A minibinder for a Streptomyces DUF6415 protein

The target is a DUF6415 family natural product biosynthesis protein from an unclassified Streptomyces, possibly a single domain of it. The site is largely helical, with adjoining loops.

Target sequence: MAASTRADLEGVTALVRATLVPFGRKPSERDIEALTGQLLDRGEELASQVAHLRRAAGALQDWELLRTGGPERGPMGAWTYARALARTVGKMIEVLTEDDDRR

The starting binder, 87 residues long: MSRREERRERRLRFLLSKQRQAERILRRVGEPEAAEMIRRARTLEEYREALRRISRDPKFPLLARAVSVLEAAVDKVLYEEERERRA

This is the structural model for those sequences.
């Protein structure tokens, strides 16, 4: 359980880093779609894991607003959405990691 | 008006549009102080500083969409300006 969770977090951290890159390294539209899908899948898993943690309340609210709202229209909408998802996933990772360390 | 000047104006209009969008998002989620910091910014450096200060404060977890909207816009404008300077 704990080892599986730790391995999952490493993969999700890599996903966040691949998304939060400067505009000069902005991925293709196809790659942005793939990152978004992966962030949505992994983010829902993380959201369920942190749902009982009070320090996650803000991140969970951000997550729900993003998940239900979808990407914005316009030339940067998909890229902005993927980055917002990645930031929120990163926050959930931080909360989960801090909870483990407090034990 | 030159093509360079037209591109610069387009980038400024784009940035202002995203600034307003970020402000609206922040007011909607109950973060008026962050929205005011962004509203007062006038230059790219001031935008970057405001975003840096907001991102450092861990009690603003409801900012992801607004921060990403403005950050992506600023980063794009900076990238395009740098490429134009080198060309």
């Amino acid at each position: 359980m704990a080892a599986s969770t730790r391995a999952d977090l490493e993969g999700v951290t890599a996903l966040v880093r691949a998304t939060l890159v400067p505009f000069g390294r902005k991925p293709s539209e196809r790659d942005i779609e793939a990152l978004t899908g992966q962030l949505l899948d992994r983010g829902e898993e993380l959201a369920s894991q942190v749902a009982h943690l009070r320090r996650a309340a803000g991140a969970l609210q951000d997550w729900e607003l993003l998940r239900t709202g979808g990407p914005e229209r316009g030339p940067m909408g998909a890229w902005t959405y993927a980055r917002a998802l990645a930031r929120t996933v990163g926050k959930m990772i931080e909360v989960l990691t801090e909870d483990d360390d407090r034990r | 008006m030159s093509r360079r000047e037209e591109r610069r104006e387009r980038r400024l209009r784009f940035l202002l549009s995203k600034q307003r969008q970020a402000e609206r998002i922040l007011r909607r989620v109950g973060e008026p102080e962050a929205a005011e910091m962004i509203r007062r910014a006038r230059t790219l450096e001031e935008y970057r500083e405001a975003l840096r200060r907001i991102s450092r404060d861990p009690k603003f977890p409801l900012l992801a969409r607004a921060v990403s909207v403005l950050e992506a816009a600023v980063d794009k404008v900076l990238y395009e300006e740098e490429r134009e300077r080198r060309a």

The site includes the target's helical stretches from Gly58 to Gly69 and Met76 to Lys91, and loops at Pro22 to Gly24 and Gly70 to Glu72. All structures and binding outcomes here come from computation, not measurement. Each variant carries replacements in the binder and is compared with the incumbent, the best design up to that point.

1. Arginine 11 to leucine alters a helix 1 residue with no lasting target contact. The variant ranks higher and becomes the incumbent. Leucine makes no lasting contact either, so the interface does not explain the gain.

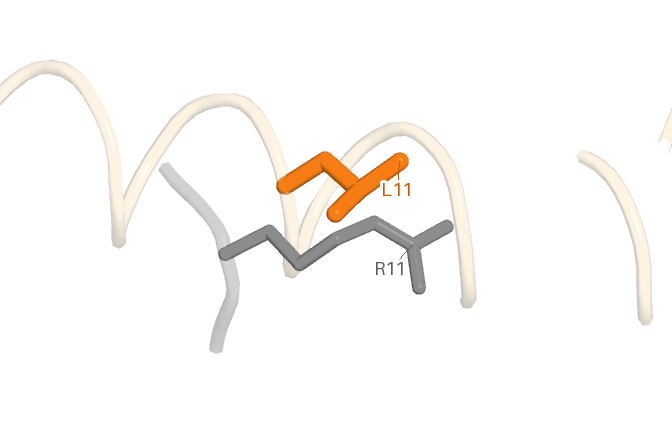
Arginine 11 to leucine, with no target residue near enough to draw; close-ups show the old side chain in gray, the new in orange and target residues in blue. The close-ups each come from a single predicted structure, whose polar contacts are dashed; a bond that most other predictions lack is treated as absent in the text.

2. Alanine 72 to valine enlarges a helix 4 side chain that grazes the target's Met76, Thr80 and Arg83. The replacement is predicted to be damaging and is dropped. Valine reaches the target's Trp79, but this added nonpolar contact does not account for the decline.

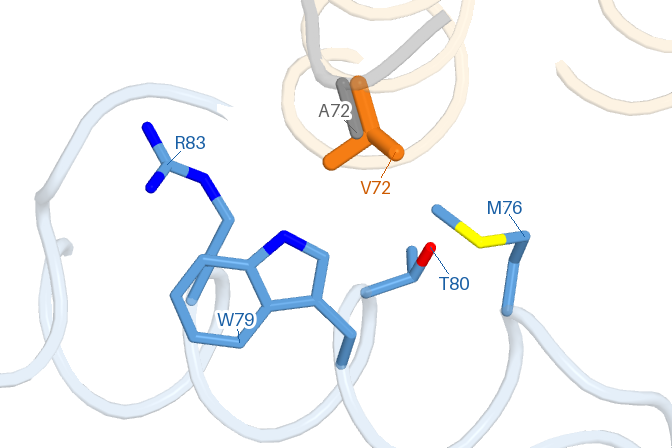
Alanine 72 to valine, beside target Met76, Trp79, Thr80 and Arg83.

3. Leucine 62 to tyrosine and leucine 63 to glycine alter the loop before helix 4. Leu62 rests against the target's Gln61 and Asp62, while the Leu63 backbone hydrogen-bonds to Asp62. The pair ranks lower and is set aside. Tyrosine meets target Gly58 and hydrogen-bonds to Gln61, and glycine keeps the backbone bond. Binder Ala64 gains contact with Asp62, but binder Pro61 leaves Gly58. Tyrosine's bulk or glycine's flexibility may unsettle the loop.

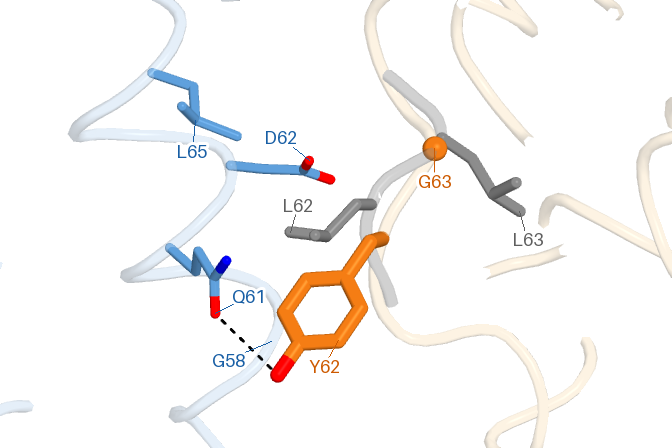
Leucine 62 to tyrosine and leucine 63 to glycine, with target Gly58, Gln61, Asp62 and Leu65.

4. Serine 68 to aspartate changes a helix 4 residue that hydrogen-bonds to the target's Thr80 backbone and nestles against Thr80, Arg83 and Ala84. The result is predicted to be severely damaging, and serine stays. No reliable binding arrangement emerges. This snug position probably cannot bury a larger, charged group, even near an arginine.

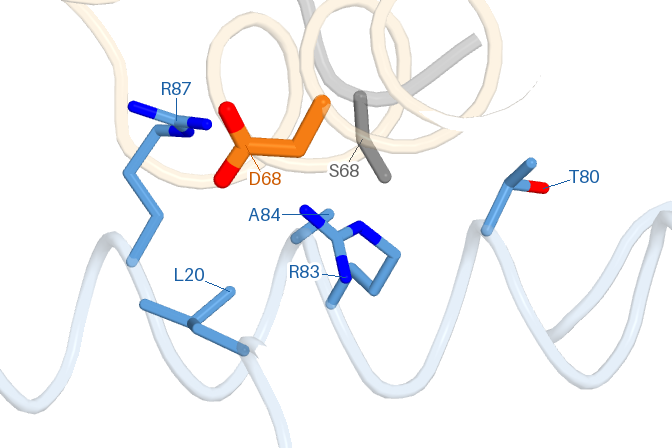
Serine 68 to aspartate, overlaid on the earlier pose, with target Leu20, Thr80, Arg83, Ala84 and Arg87.

5. Tyrosine 79 to histidine exchanges the helix 4 ring that lies against the target's Phe23 and Gly24. This variant ranks far lower and is discarded. Its placement on the target is uncertain. The smaller, more polar ring may give too little support in this particular design, but there are no dependable contacts to confirm that.

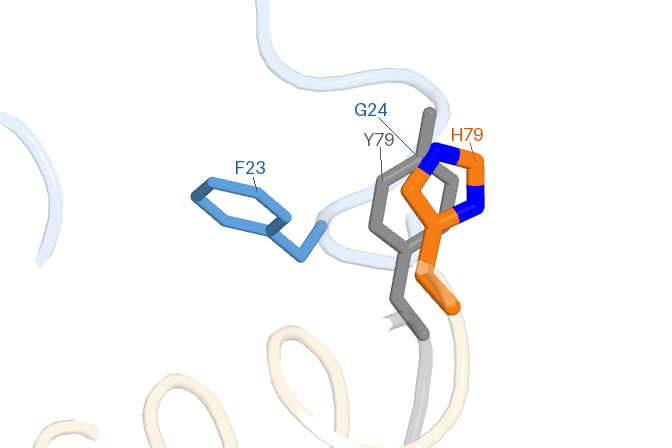
Tyrosine 79 to histidine, next to target Phe23 and Gly24.

6. Serine 55 to threonine, in helix 3, accompanies aspartate 75 to glutamate, in helix 4. Ser55 brushes the target's Arg87; Asp75 contacts Pro22 and Phe23 and hydrogen-bonds to the Phe23 backbone. Together they rank lower, leaving the incumbent in place. Threonine still brushes Arg87, glutamate loses the bond and only skims the loop, and binder Ser68 loses contact with target Arg83. The longer acid may fit poorly, though neither replacement is tested alone.

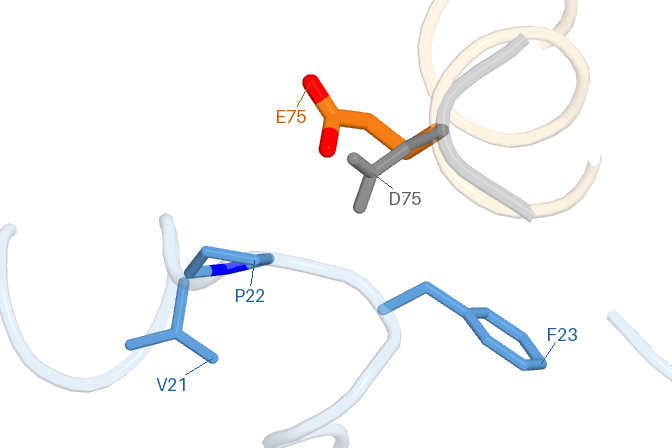
Aspartate 75 to glutamate, with target Val21, Pro22 and Phe23.

7. Tyrosine 47 to lysine is combined with alanine 72 to valine. Tyr47, in helix 3, has no persistent target contact, and Ala72 lightly meets the target's Met76, Thr80 and Arg83. The combination is predicted to be advantageous, and both replacements enter the incumbent. Valine now sits against target Met76 and Trp79, while binder Ser68 loses its Arg83 contact. Since valine alone ranks lower, the lysine appears to make the difference, presumably indirectly, for it has no persistent contact either.

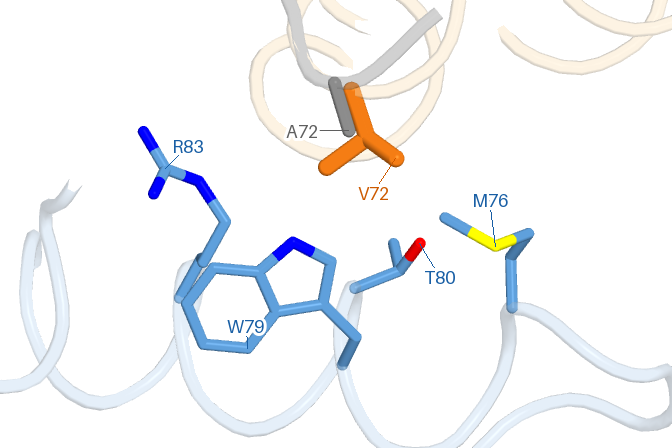
Alanine 72 to valine, among target Met76, Trp79, Thr80 and Arg83.

8. Leucine 62 to alanine trims the loop side chain lying against the target's Gln61 and Asp62. It is predicted to be tolerated, and the incumbent stands. Alanine retains Gln61, and binder Ala64 picks up contact with Asp62, perhaps making up for the lost bulk.

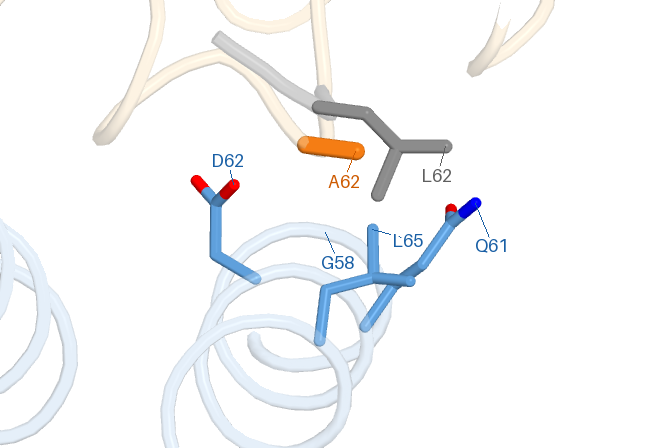
Leucine 62 to alanine, with target Gly58, Gln61, Asp62 and Leu65.

9. Glutamate 71 to leucine replaces the helix 4 acid that forms salt bridges with the target's Arg83 and Arg87. The variant ranks far lower and is abandoned. The model finds no convincing complex. Leucine cannot pair with the arginines, which suggests that negative charge here anchors the helix.

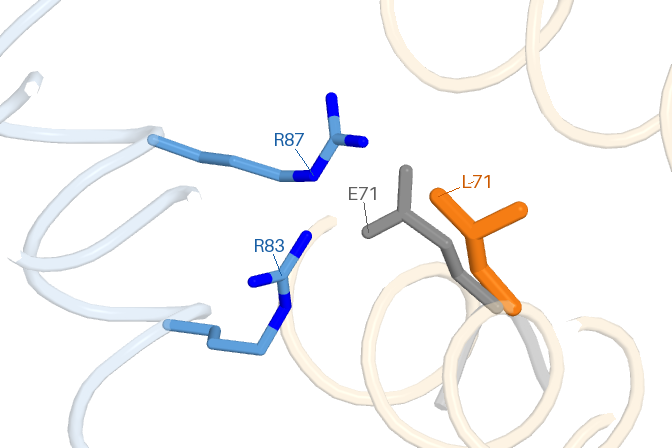
Glutamate 71 to leucine, overlaid on the earlier pose, with target Arg83 and Arg87.

10. Leucine 63 to valine shortens the loop residue whose backbone hydrogen-bonds to the target's Asp62. The replacement is predicted to be strongly advantageous and joins the incumbent. The bond persists, and binder Val29, in helix 1, gains contact with target Leu65. Valine branches close to the backbone and may restrain the loop in a shape that seats the binder better.

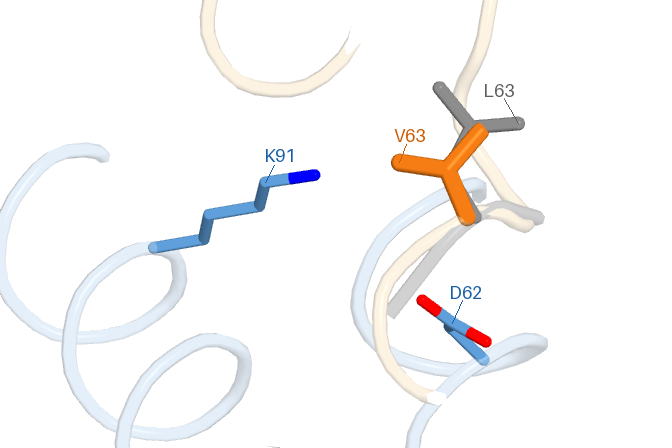
Leucine 63 to valine, near target Asp62 and Lys91.

11. Proline 61 to histidine is paired with aspartate 75 to tryptophan. Pro61, in the loop, lies against the target's Gly58, while Asp75 now only grazes Pro22, Phe23 and Arg83. The pair is predicted to be severely damaging and is not kept. No trustworthy pose results. Loss of proline's rigidity, crowding by tryptophan, or both could be responsible.

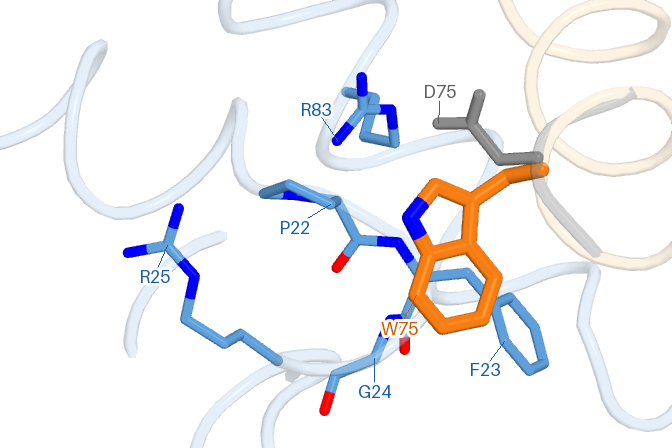
Aspartate 75 to tryptophan, overlaid on the earlier pose, with target Pro22, Phe23, Gly24, Arg25 and Arg83.

12. Isoleucine 25 to valine shortens a helix 1 residue in faint contact with the target's Glu72. The ranking is essentially unchanged, so isoleucine remains. Valine has no consistent target contact, implying that the original one contributes little.

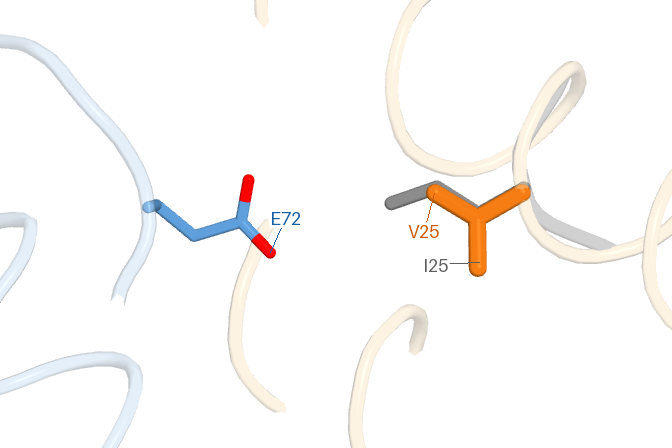
Isoleucine 25 to valine, near target Glu72.

13. Isoleucine 25 to arginine puts a positive charge at the same spot, just within reach of the target's Glu72. This is predicted to be tolerated, without displacing the incumbent. Arginine skims target Leu65 and forms no salt bridge with Glu72, while binder Arg65 gains contact with target Tyr81. The position seems peripheral.

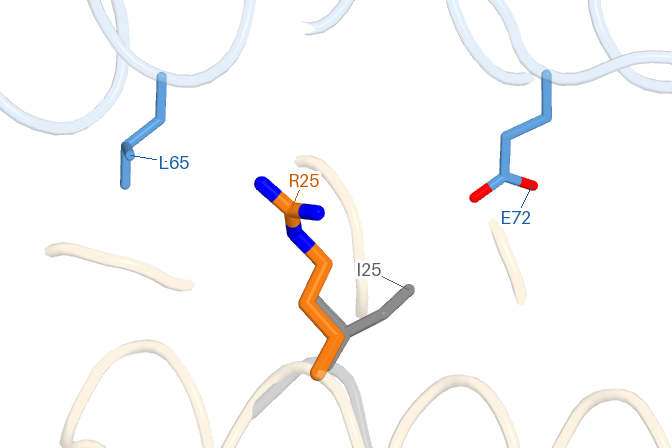
Isoleucine 25 to arginine, with target Leu65 and Glu72.

14. Phenylalanine 60 to methionine changes a loop residue that does not consistently reach the target. The variant ranks level with the incumbent and is not adopted. Methionine also stays clear, and may fill the same nonpolar role within the binder.

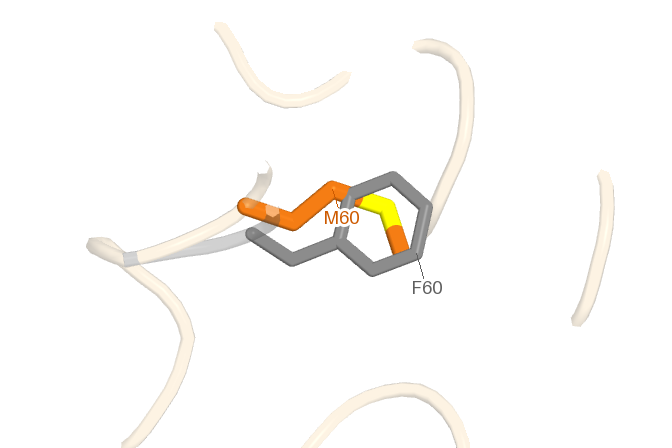
Phenylalanine 60 to methionine, with no target residue near enough to draw.

15. Valine 67 to alanine shrinks a helix 4 side chain resting against the target's Arg87. The prediction is neutral, and valine is retained. Alanine keeps the contact, while binder Ser55 gains a hydrogen bond to Arg87 and binder Ser68 one to the target's Ala84 backbone. These may offset the smaller surface.

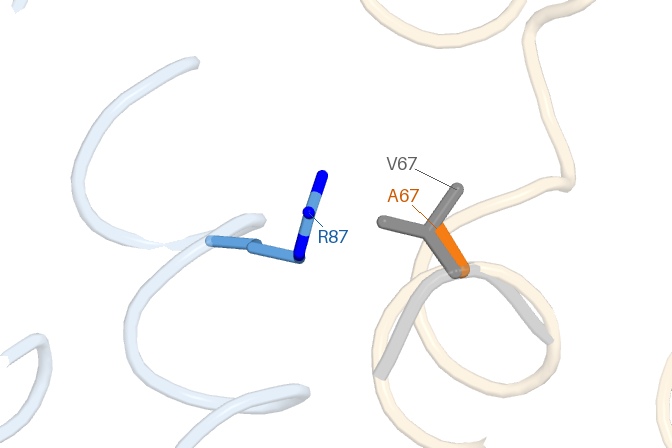
Valine 67 to alanine, against target Arg87.

16. Glutamate 71 to aspartate comes with tyrosine 79 to histidine. Glu71 pairs with the target's Arg83 and Arg87, and Tyr79 covers Phe23 and Gly24. The combination is predicted to be tolerated, and the incumbent holds. Both sets of contacts survive; binder Ser68 adds a hydrogen bond to the target's Ala84 backbone, and binder Val72 reaches Thr80. Charge apparently matters more than length at position 71. Unlike in variant 5, histidine is accommodated, perhaps because of the aspartate or the replacements adopted since.

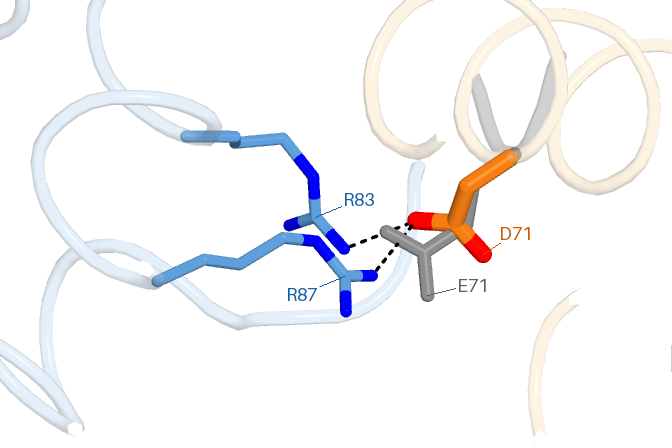
Glutamate 71 to aspartate, facing target Arg83 and Arg87.

17. Leucine 62 to asparagine makes polar a residue that now leans on the target's Gln61, Asp62 and Leu65. The variant ranks lower, so leucine stays. Asparagine only brushes Gln61 and Asp62 and loses Leu65. Taken with the earlier tolerance of alanine, this suggests that nonpolar character matters more than bulk.

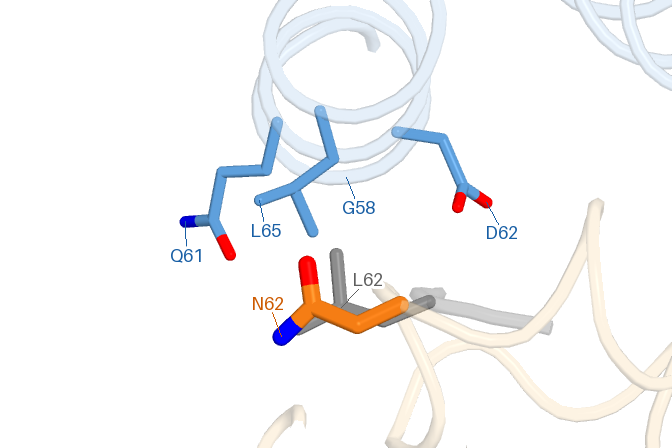
Leucine 62 to asparagine, with target Gly58, Gln61, Asp62 and Leu65.

18. Lysine 76 to tyrosine changes a helix 4 residue lying along the target's Phe23 and Met76. The ranking hardly moves, and the replacement is not carried forward. Tyrosine keeps both partners, and binder Val72 gains contact with target Thr80. A ring can probably supply the same nonpolar surface as lysine's hydrocarbon stem.

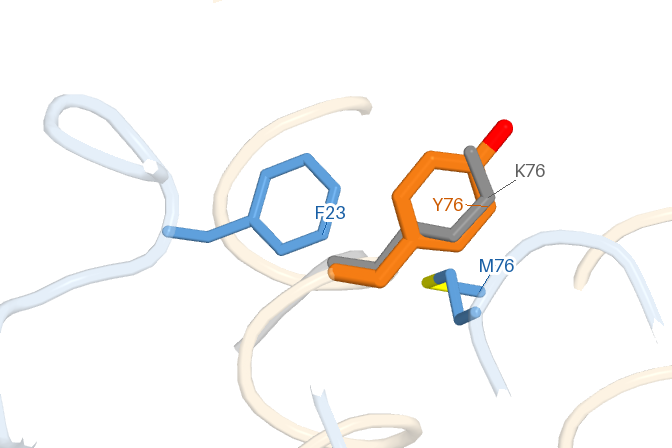
Lysine 76 to tyrosine, beside target Phe23 and Met76.

The best design is variant 10, which carries Leu11, Lys47, Val63 and Val72. It ranks far higher than the start, and its interface is predicted with confidence.

Final sequence: MSRREERRERLLRFLLSKQRQAERILRRVGEPEAAEMIRRARTLEEKREALRRISRDPKFPLVARAVSVLEVAVDKVLYEEERERRA

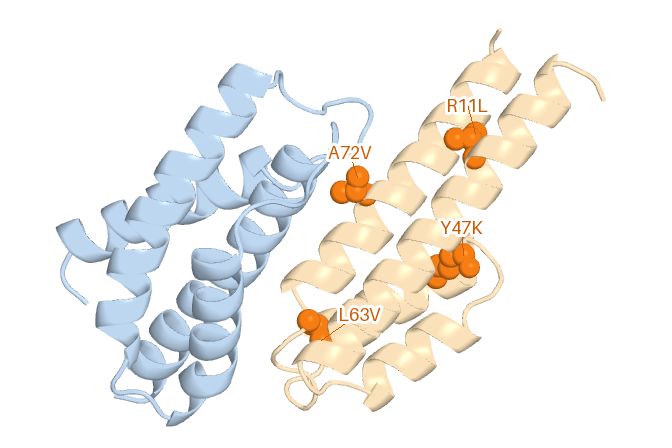
The final complex, with the target in pale blue, the binder in pale orange and side chains that differ from the start as orange spheres.

The predictions favor a binder that engages this target through helix 4 and the preceding loop. Binder position 71 needs an acid facing the target's Arg83 and Arg87, and position 68 suits a small, uncharged serine against Thr80 and Ala84. In the loop, the models favor valine at 63, with its backbone bonded to target Asp62, and leucine or alanine at 62. Binder Gln21 and Arg65 engage target Glu72 at both start and finish, but neither is tested.

Around the target's Phe23, Met76 and Trp79, the modelled interface uses nonpolar surface: lysine's stem or tyrosine at binder position 76, a ring at 79, where tyrosine is safer than histidine, and valine at 72, which ranks higher only alongside Lys47. Positions 25, 60 and 67 accept the replacements tried. The predictions argue against aspartate at 68, loss of the charge at 71 and asparagine at 62. They also counsel caution with tyrosine at 62, glycine at 63, histidine at 61, threonine at 55 and larger residues at 75, although these rank lower in pairs and none is tested alone.